# Side-chain replacements in an antibody Fv directed at a TIGR02450 family Trp-rich protein

The surface covered by the binder ran across several strands of the target, a TIGR02450 family Trp-rich protein from Gammaproteobacteria, and extended onto a helix and neighbouring loops. It presented a proline, a valine, several aromatic rings, exposed strand backbone and acidic side chains. All statements about binding here rest on evaluations of predicted structures, so structures and outcomes alike were computed rather than measured.

Target sequence: MHQINPNKLLLSKWTSTSPQYKEKHFIVTKLIRDEEETVIECVLEAVINKNQHTTPWQVLKSSDNWQQGWK

Starting Fv: VH: QVQLVQSGGEVKKPGASVKVSCKASGYTFTKDLISWVRQAPGQGLEWMGWIRPKNGETNYEQKFQGRVTMTTDTSTGTAYMELRSLTSDDTAVYYCARARLFNYFGQRLVVMIVWGQGTTVTVSS VL: DIQLTQSPDSLAVSLGERATINCKSSQSPEENGGKEIYIAWYQQKPGQPPKLLIYWNFIRASGVPDRFSGSGSGTDFTLTISSLQAEDVAVYYCQQLDAEVITFGGGTKVDIK

Computed backbone of the complex, before any changes:
Amino acid sequence: MHQINPNKLLLSKWTSTSPQYKEKHFIVTKLIRDEEETVIECVLEAVINKNQHTTPWQVLKSSDNWQQGWK
Amino acid sequence: QVQLVQSGGEVKKPGASVKVSCKASGYTFTKDLISWVRQAPGQGLEWMGWIRPKNGETNYEQKFQGRVTMTTDTSTGTAYMELRSLTSDDTAVYYCARARLFNYFGQRLVVMIVWGQGTTVTVSS
Amino acid sequence: DIQLTQSPDSLAVSLGERATINCKSSQSPEENGGKEIYIAWYQQKPGQPPKLLIYWNFIRASGVPDRFSGSGSGTDFTLTISSLQAEDVAVYYCQQLDAEVITFGGGTKVDIK
Repeated sequence: MHQINPNKLLLSKWTSTSPQYKEKHFIVTKLIRDEEETVIECVLEAVINKNQHTTPWQVLKSSDNWQQGWK
Repeated sequence: QVQLVQSGGEVKKPGASVKVSCKASGYTFTKDLISWVRQAPGQGLEWMGWIRPKNGETNYEQKFQGRVTMTTDTSTGTAYMELRSLTSDDTAVYYCARARLFNYFGQRLVVMIVWGQGTTVTVSS
Repeated sequence: DIQLTQSPDSLAVSLGERATINCKSSQSPEENGGKEIYIAWYQQKPGQPPKLLIYWNFIRASGVPDRFSGSGSGTDFTLTISSLQAEDVAVYYCQQLDAEVITFGGGTKVDIK
């Protein structure tokens, strides 16, 4: 799994290893924090169509599904 | 501190209705869903439905469609679940839960992140 | 509709030993319109509401001890308690996360041997 600092995820670039709907490259456009100000989720925005997906940030730790950067 | 506080236990006769309240505090009420789950004595968890306080969208489990109504009052941060035409099979503990919604590649996913204390509803003749 | 089958219905595990709880989906991702199946796990102690332990198959909820872990994909999912503690005596439920068809497993009771 990737080592990730969730507080540094904003504007980071990611590549899906199994693209759906031609959505391969993503940018983290938002961090979502809980009531204790811990990052719990992020918004991944697909570069091609600007579709947004809200996910737990820990999903990006799976190197089977995500690569850091645009590859 | 996030907290969901439910109304007190109720005893009902068959054919009556019950309306359970769930007062949410410690978070922005419109941020997440409210889901309702019940548990009959000695039994497992049974999902009843959820409501989105932001816009009033509901999704009811098919078994309860037509018998249940879920509402919210966003000015008080309170959710309500009304179950009509009660039978003895509806005797259960009813839980409300703060449910987080994820939108992931065309799939909406829901997790119950905080639960209320439960409301016991007993239906007896 | 996806049905979730938990096994075993109950187990007894000595303190400090591993407890393993399984949850199986009645449908594969292929049978689910190509959509992956995502699971959460809840702990319910006697007289208490359920508490979230794991979601998205493997993510621990805040404040959940490291001895709890989730794994699996496709149709087969596992909750593992690596070293059972006295406070872990509870019933454990899996939940399928699809917002349109939320489903719980039947529960697995864990006791100390």

Residues are numbered sequentially along each chain rather than by an antibody scheme. Binder residues carry the prefix VH or VL, and all others belong to the target. In the starting model, CDR-H3 lay along the target strand from His53 to Pro56 and reached Glu41, while CDR-L2 covered Pro56 and the helical residues Gln58 and Val59. A further group of VH residues surrounded the target's loop residue Glu35.

## Round 1: VH Arg98→Gln

Engineered into the starting design, VH Arg98→Gln loosened predicted binding to the target. The arginine, at the base of CDR-H3, had formed a salt bridge with Glu35, whereas the shorter, neutral glutamine found no stable partner. VH Val2 and VH Tyr27 also left Glu35, and VH Lys31 lost its hydrogen bond to the Arg33 backbone. The replacement was discarded.

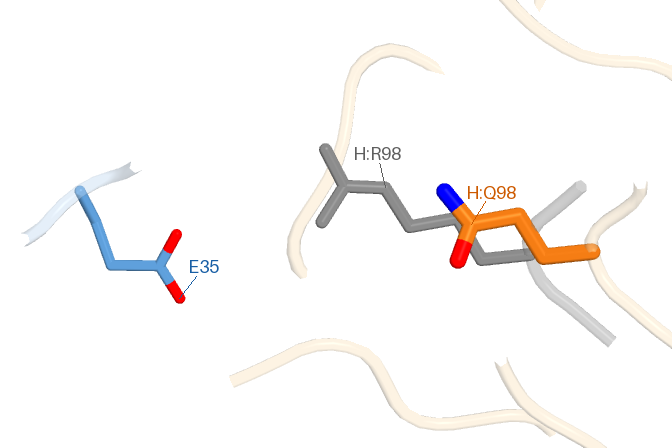
VH Arg98→Gln beside target Glu35, with the old side chain in gray, the new one in orange and the target residue in blue. Each close-up shows one of several predicted models, with close polar atoms joined by dashes; only those that persist from model to model count as bonds in the text.

## Round 2: VL Tyr55→Trp

The main finding for VL Tyr55→Trp was that it left the modelled interaction essentially alone. This framework tyrosine rested against Pro56, and the larger indole reached Gln58 as well. VH Tyr104 gained a hydrogen bond to Trp66 and VL Phe58 met Ser62, but VH contacts with Glu35 and Arg33 were lost. These changes may have offset one another, and the starting design was retained.

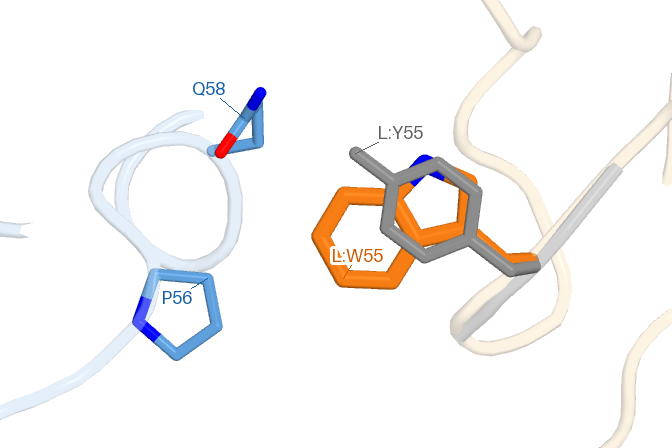
VL Tyr55→Trp with target Pro56 and Gln58, the old binder superimposed on the new pose.

## Round 3: VL Val101→Thr

Of the starting design and the VL Val101→Thr variant, neither was predicted to be the better binder. This CDR-L3 position made no persistent contact with the target as either residue, so the added hydroxyl presumably had little to act on. VH Arg100 ceased to pack against Glu41, at no evident cost. The valine stayed.

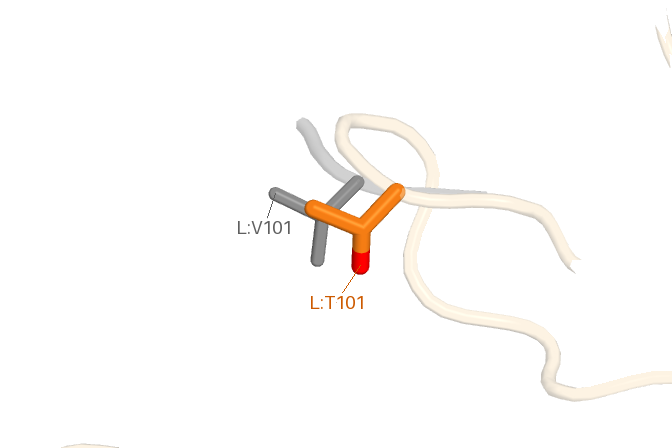
VL Val101→Thr, with no target residue near enough to be drawn.

## Round 4: VL Tyr55→Ile

With VL Tyr55→Ile, predicted binding went up. Isoleucine lay against Pro56 just as tyrosine had, and the new contacts arose in CDR-H3: VH Asn103 added a backbone hydrogen bond to Thr54, and VH Tyr104 both packed against Trp66 and hydrogen-bonded to it. Since tryptophan had brought no benefit, a compact aliphatic group may have covered the proline while letting the neighbouring loops settle more closely. This variant became the best design so far.

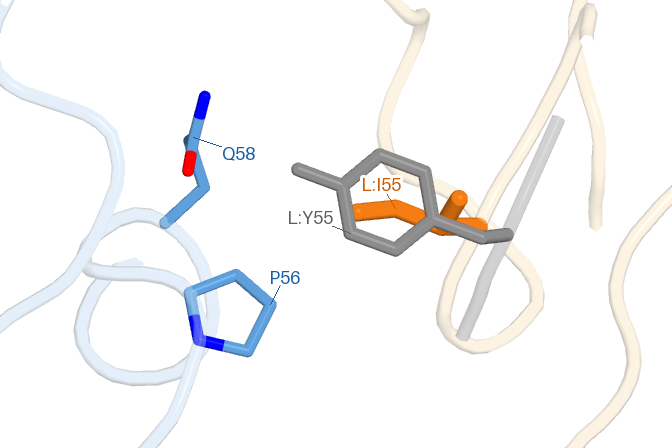
VL Tyr55→Ile with target Pro56 and Gln58.

## Round 5: VL Trp56→Val

The VL Trp56→Val variant showed far poorer predicted binding. The CDR-L2 tryptophan had spanned Pro56 and target Val59, where strand gave way to helix. With valine the complex could not be placed reliably, so no new contacts could be described. A flat indole suits the face of a proline ring, and valine was probably too small a substitute. The tryptophan was kept.

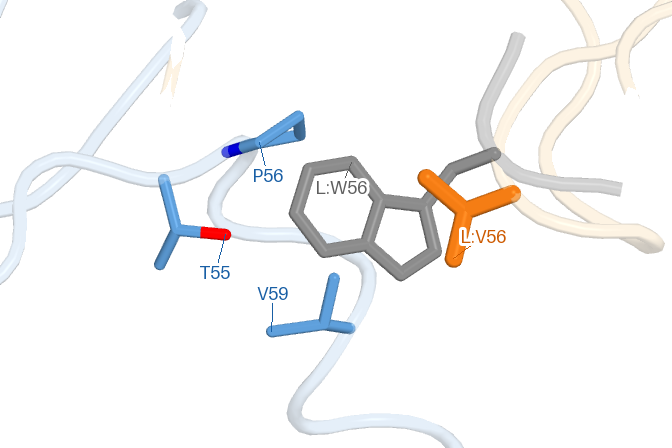
VL Trp56→Val with target Thr55, Pro56 and Val59.

## Round 6: VH Tyr104→Glu

Introduced into the best design so far, VH Tyr104→Glu greatly loosened computed binding. The CDR-H3 tyrosine had lain against target Thr55, Val59 and Trp66, with a hydrogen bond to the last. The glutamate variant yielded no dependable binding geometry and was rejected. One plausible cause was the cost of burying a carboxylate on a largely nonpolar patch.

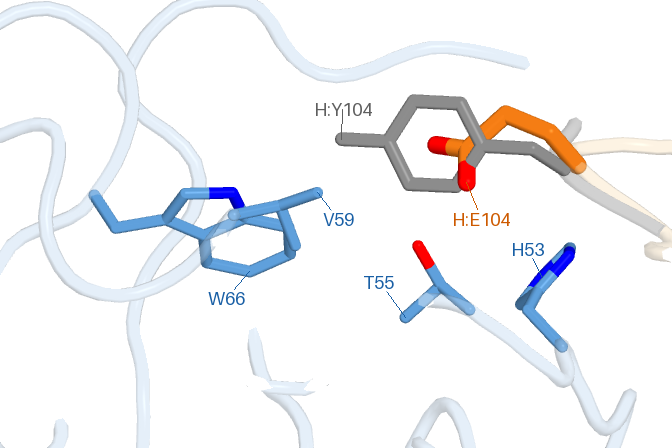
VH Tyr104→Glu with target His53, Thr55, Val59 and Trp66.

## Round 7: VL Phe58→Ile

The effect of VL Phe58→Ile was to weaken the predicted interaction. The CDR-L2 phenylalanine had packed against Met1, which isoleucine only grazed. Although VL Trp56 gained contact with Thr55, VH Tyr104 lost its hold on target Val59 and Trp66. The ring's longer reach therefore seemed useful, perhaps partly through its influence on CDR-H3, and phenylalanine was retained.

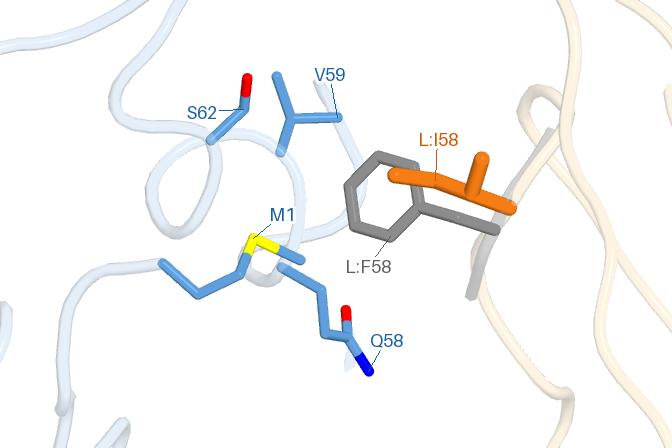
VL Phe58→Ile with target Met1, Gln58, Val59 and Ser62.

## Round 8: VH Asn103→Lys/Gly106→Arg

Between the best design so far and the VH Asn103→Lys/Gly106→Arg variant, the better predicted binder was the variant. Lysine preserved the backbone hydrogen bonding to Thr54, a kind of contact that can survive a change of side chain. Arginine reached Tyr21 in a target loop, where glycine had made no lasting contact. VL Trp56 also gained Thr55 and VL Ile59 gained target Val59, while VH Phe105 left Trp66.

Arginine packs well against aromatic rings, which offered an explanation, but neither CDR-H3 replacement was tested alone. Both were carried forward.

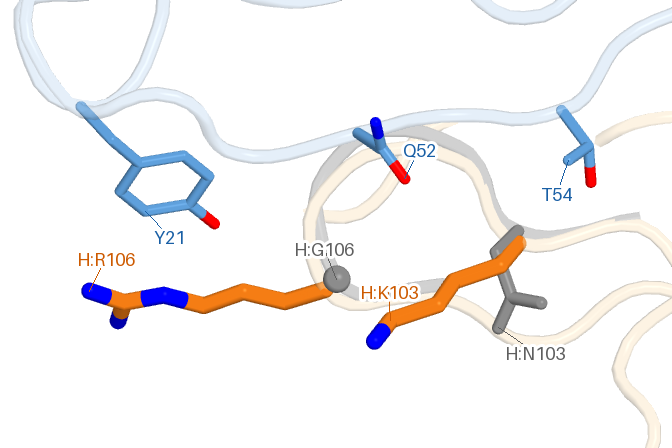
VH Asn103→Lys/Gly106→Arg with target Tyr21, Gln52 and Thr54.

## Round 9: VH Arg98→Leu/Phe105→Thr

The VH Arg98→Leu/Phe105→Thr variant showed much poorer modelled binding. Leucine gave up the salt bridge to Glu35, and VH Val2 and VH Tyr27 lost that residue too. The phenylalanine had nestled among Gln20, Tyr21, Glu23, Phe26 and His53, whereas threonine kept only the backbone hydrogen bond to His53, and the binder shifted on the target. Emptying this aromatic-rich site was a likely cause, although this round alone could not separate the replacements. The pair was dropped.

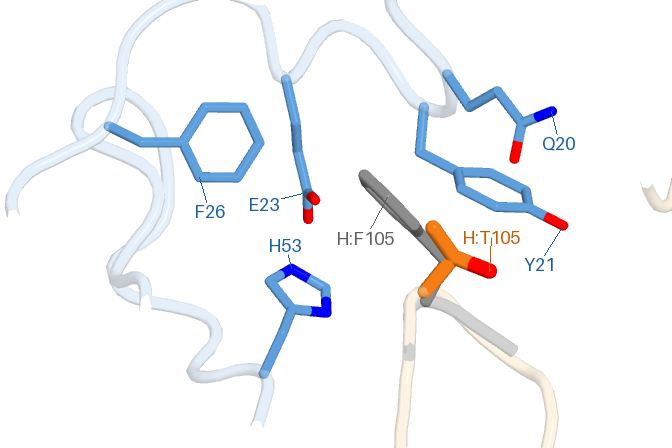
VH Phe105→Thr with target Gln20, Tyr21, Glu23, Phe26 and His53.

## Round 10: VH Arg100→Gln

Built into the best design so far, VH Arg100→Gln loosened predicted binding. This CDR-H3 arginine had both packed against Glu41 and formed a salt bridge with it, while glutamine offered only a hydrogen bond. A new salt bridge from VH Lys31 to Glu35 did not make up the difference. Positive charge opposite Glu41 appeared to matter, and the arginine stayed.

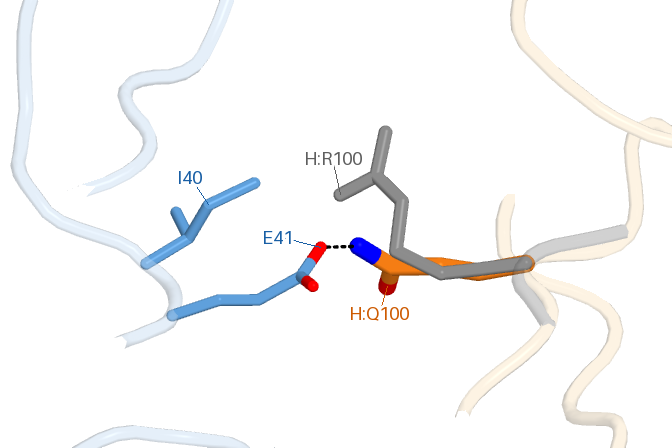
VH Arg100→Gln with target Ile40 and Glu41.

## Round 11: VH Arg98→Leu

Taken alone, VH Arg98→Leu left the computed interaction about where it had been. The salt bridge to Glu35 disappeared again, along with the packing of VH Val2 and VH Tyr27. This pointed to VH Phe105→Thr as the main source of the loss in round 9. It also suggested that the salt bridge was dispensable, at least in this background and with leucine in place. The replacement was not adopted.

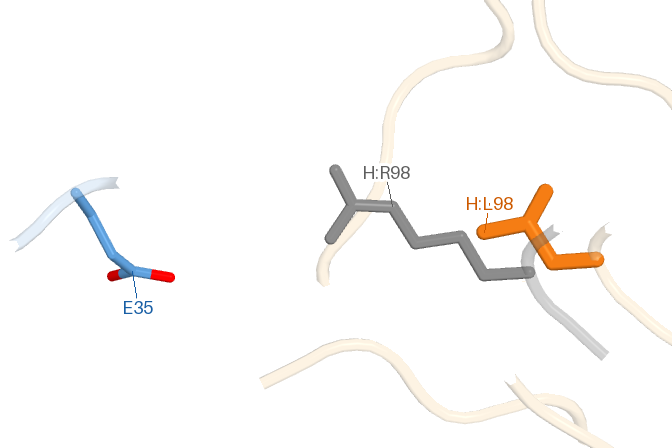
VH Arg98→Leu with target Glu35.

## Round 12: VH Tyr27→Ile

Of the best design so far and the VH Tyr27→Ile variant, neither had a clear advantage in predicted binding. The CDR-H1 tyrosine had touched Glu35, but isoleucine did not engage the target, and VH Val2 and VH Arg98 also lost Glu35. Contacts with this loop residue again seemed to contribute little, perhaps because it was exposed to solvent. Tyrosine was kept.

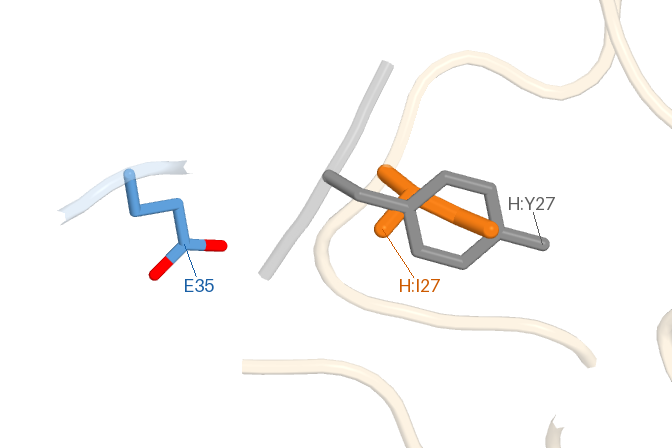
VH Tyr27→Ile with target Glu35.

## Round 13: VH Lys31→Asp

With VH Lys31→Asp, expected binding stayed roughly level. In the best design so far this CDR-H1 lysine only brushed Arg33, and aspartate formed no lasting contact with that arginine despite its complementary charge. Tolerance of a charge reversal suggested a peripheral position. The lysine remained.

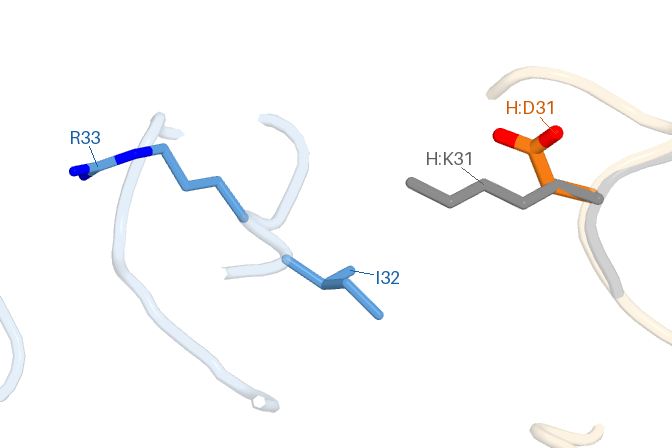
VH Lys31→Asp with target Ile32 and Arg33.

## Round 14: VL Trp56→Ile

The VL Trp56→Ile variant showed far weaker predicted binding. Isoleucine still touched target Pro56 and Val59 but no longer reached Thr55. VH Arg100 lost its salt bridge to Glu41, VH Phe102 left Thr54 and VH Val2 left Glu35. New contacts, including a salt bridge from VH Arg106 to Glu23, did not compensate. Together with round 5, this implied that a branched aliphatic group could not replace the broad indole, which was retained.

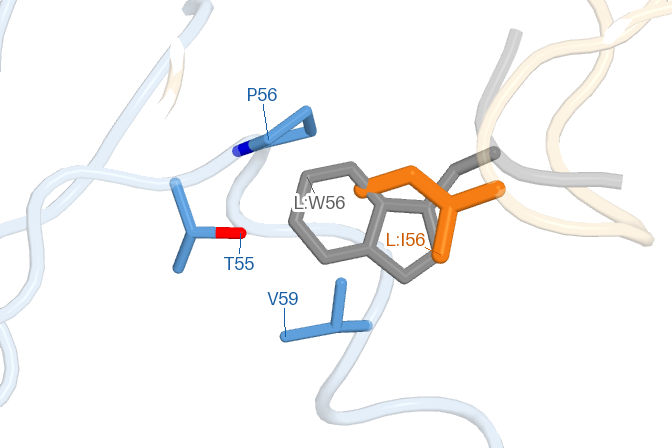
VL Trp56→Ile with target Thr55, Pro56 and Val59.

## Round 15: VH Phe102→Leu/Tyr104→His

Engineered into the best design so far, VH Phe102→Leu/Tyr104→His approximately preserved modelled binding. Leucine reproduced the phenylalanine's packing against Glu41, Thr54, Thr55 and Pro56. Histidine only skimmed His53, Thr54 and Thr55, where tyrosine had packed against Thr55 and Trp66, and other binder contacts with Glu23, Thr55 and Met1 lapsed. Unless the replacements compensated for each other, the loss in round 6 probably owed more to glutamate's charge or lack of a ring than to contacts specific to tyrosine. Neither replacement was carried forward.

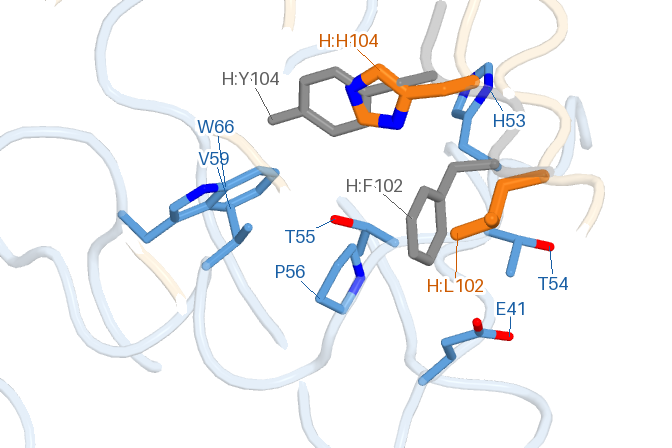
VH Phe102→Leu/Tyr104→His with target Glu41, His53 to Pro56, Val59 and Trp66.

## Round 16: VH Arg100→Val

The consequence of VH Arg100→Val was a weaker predicted interaction. Short and uncharged, valine scarcely reached Glu41, forfeiting both the salt bridge and the close packing. A polar and a nonpolar substitute had now each fallen short, supporting the inference that this glutamate favored a long, cationic partner. Arginine was kept.

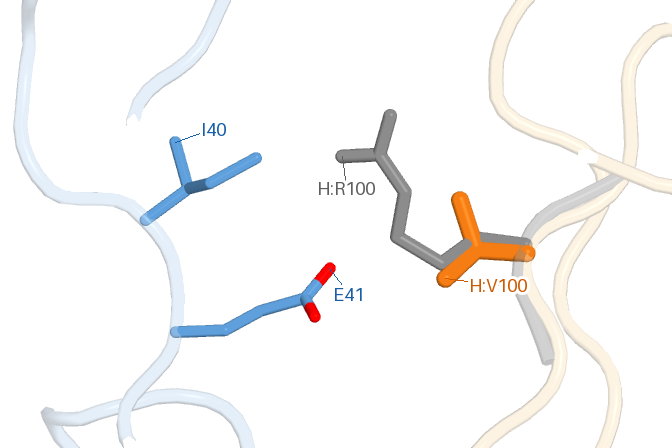
VH Arg100→Val with target Ile40 and Glu41.

## Round 17: VL Ile59→Val

Of the best design so far and the VL Ile59→Val variant, the variant was predicted to bind better. The smaller CDR-L2 side chain kept Pro56 and Gln58 but gave up target Val59, which VL Phe58 now contacted, while VH Tyr104 gained His53. Removing one carbon may have let the surrounding rings fit more closely, although the contacts did not establish this. The replacement was adopted.

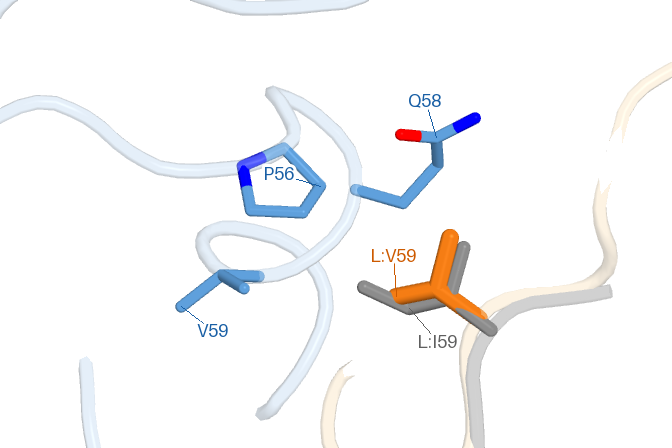
VL Ile59→Val with target Pro56, Gln58 and Val59.

## Round 18: VH Arg98→Asn

With VH Arg98→Asn, computed binding went down. Asparagine made no stable contact in place of the Glu35 salt bridge, VH Val2 and VH Tyr27 left Glu35, and VH Tyr104 left His53, although VH Arg100 gained packing against Glu41. Leucine had lost the same Glu35 contacts without penalty, so those losses did not explain the result. Leucine may have mimicked the aliphatic stem of arginine at the loop base better than either amide, though the three were tested in different backgrounds. Arginine was retained.

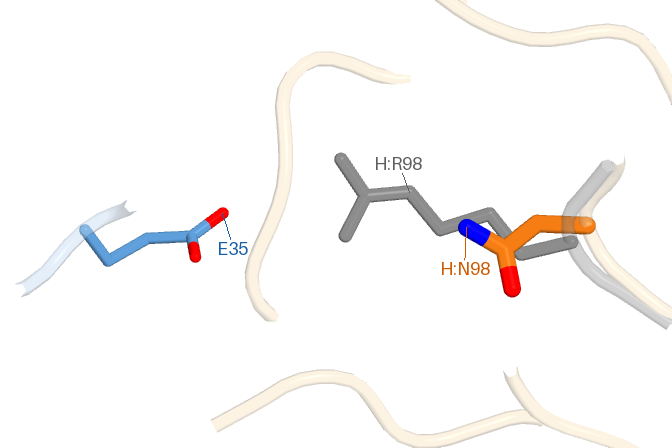
VH Arg98→Asn with target Glu35.

## The combined design: VH Asn103→Lys/Gly106→Arg with VL Tyr55→Ile/Ile59→Val

The best design overall came from round 17 and included the replacements from rounds 4 and 8. It was predicted to bind far better than the starting Fv, and its interface was modelled with confidence.

Final Fv: VH: QVQLVQSGGEVKKPGASVKVSCKASGYTFTKDLISWVRQAPGQGLEWMGWIRPKNGETNYEQKFQGRVTMTTDTSTGTAYMELRSLTSDDTAVYYCARARLFKYFRQRLVVMIVWGQGTTVTVSS VL: DIQLTQSPDSLAVSLGERATINCKSSQSPEENGGKEIYIAWYQQKPGQPPKLLIIWNFVRASGVPDRFSGSGSGTDFTLTISSLQAEDVAVYYCQQLDAEVITFGGGTKVDIK

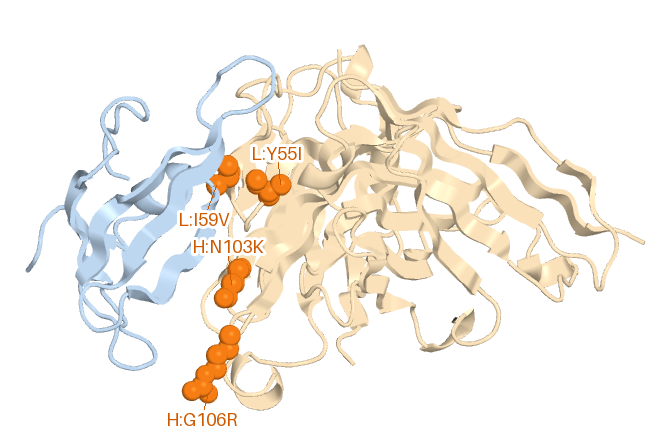
The whole final complex, with the target in pale blue, the binder in pale orange and the side chains that differ from the start as orange spheres.

Taken together, the predictions favored an interface carried by CDR-H3 and CDR-L2 around the target strand from His53 to Pro56. The clearest preferences were for tryptophan at VL 56, over target Thr55, Pro56 and Val59, and, by inference from a paired replacement, for phenylalanine at VH 105, among Tyr21, Phe26 and His53. Arginine was preferred at VH 100, opposite Glu41, and phenylalanine at VL 58, near Met1. Compact aliphatic residues did best beside Pro56, namely isoleucine at VL 55 and valine at VL 59. Lysine at VH 103 and arginine at VH 106 were favored as a pair, keeping the backbone bond to Thr54 and reaching Tyr21.

The models tolerated the changes tried at VH 27, VH 31 and VL 101, leucine at VH 98, and leucine at VH 102 together with histidine at VH 104. They argued against trading the rings at VL 56, VL 58 or VH 105 for smaller branched side chains, removing the charge at VH 100, placing glutamate at VH 104, or putting an amide side chain at VH 98.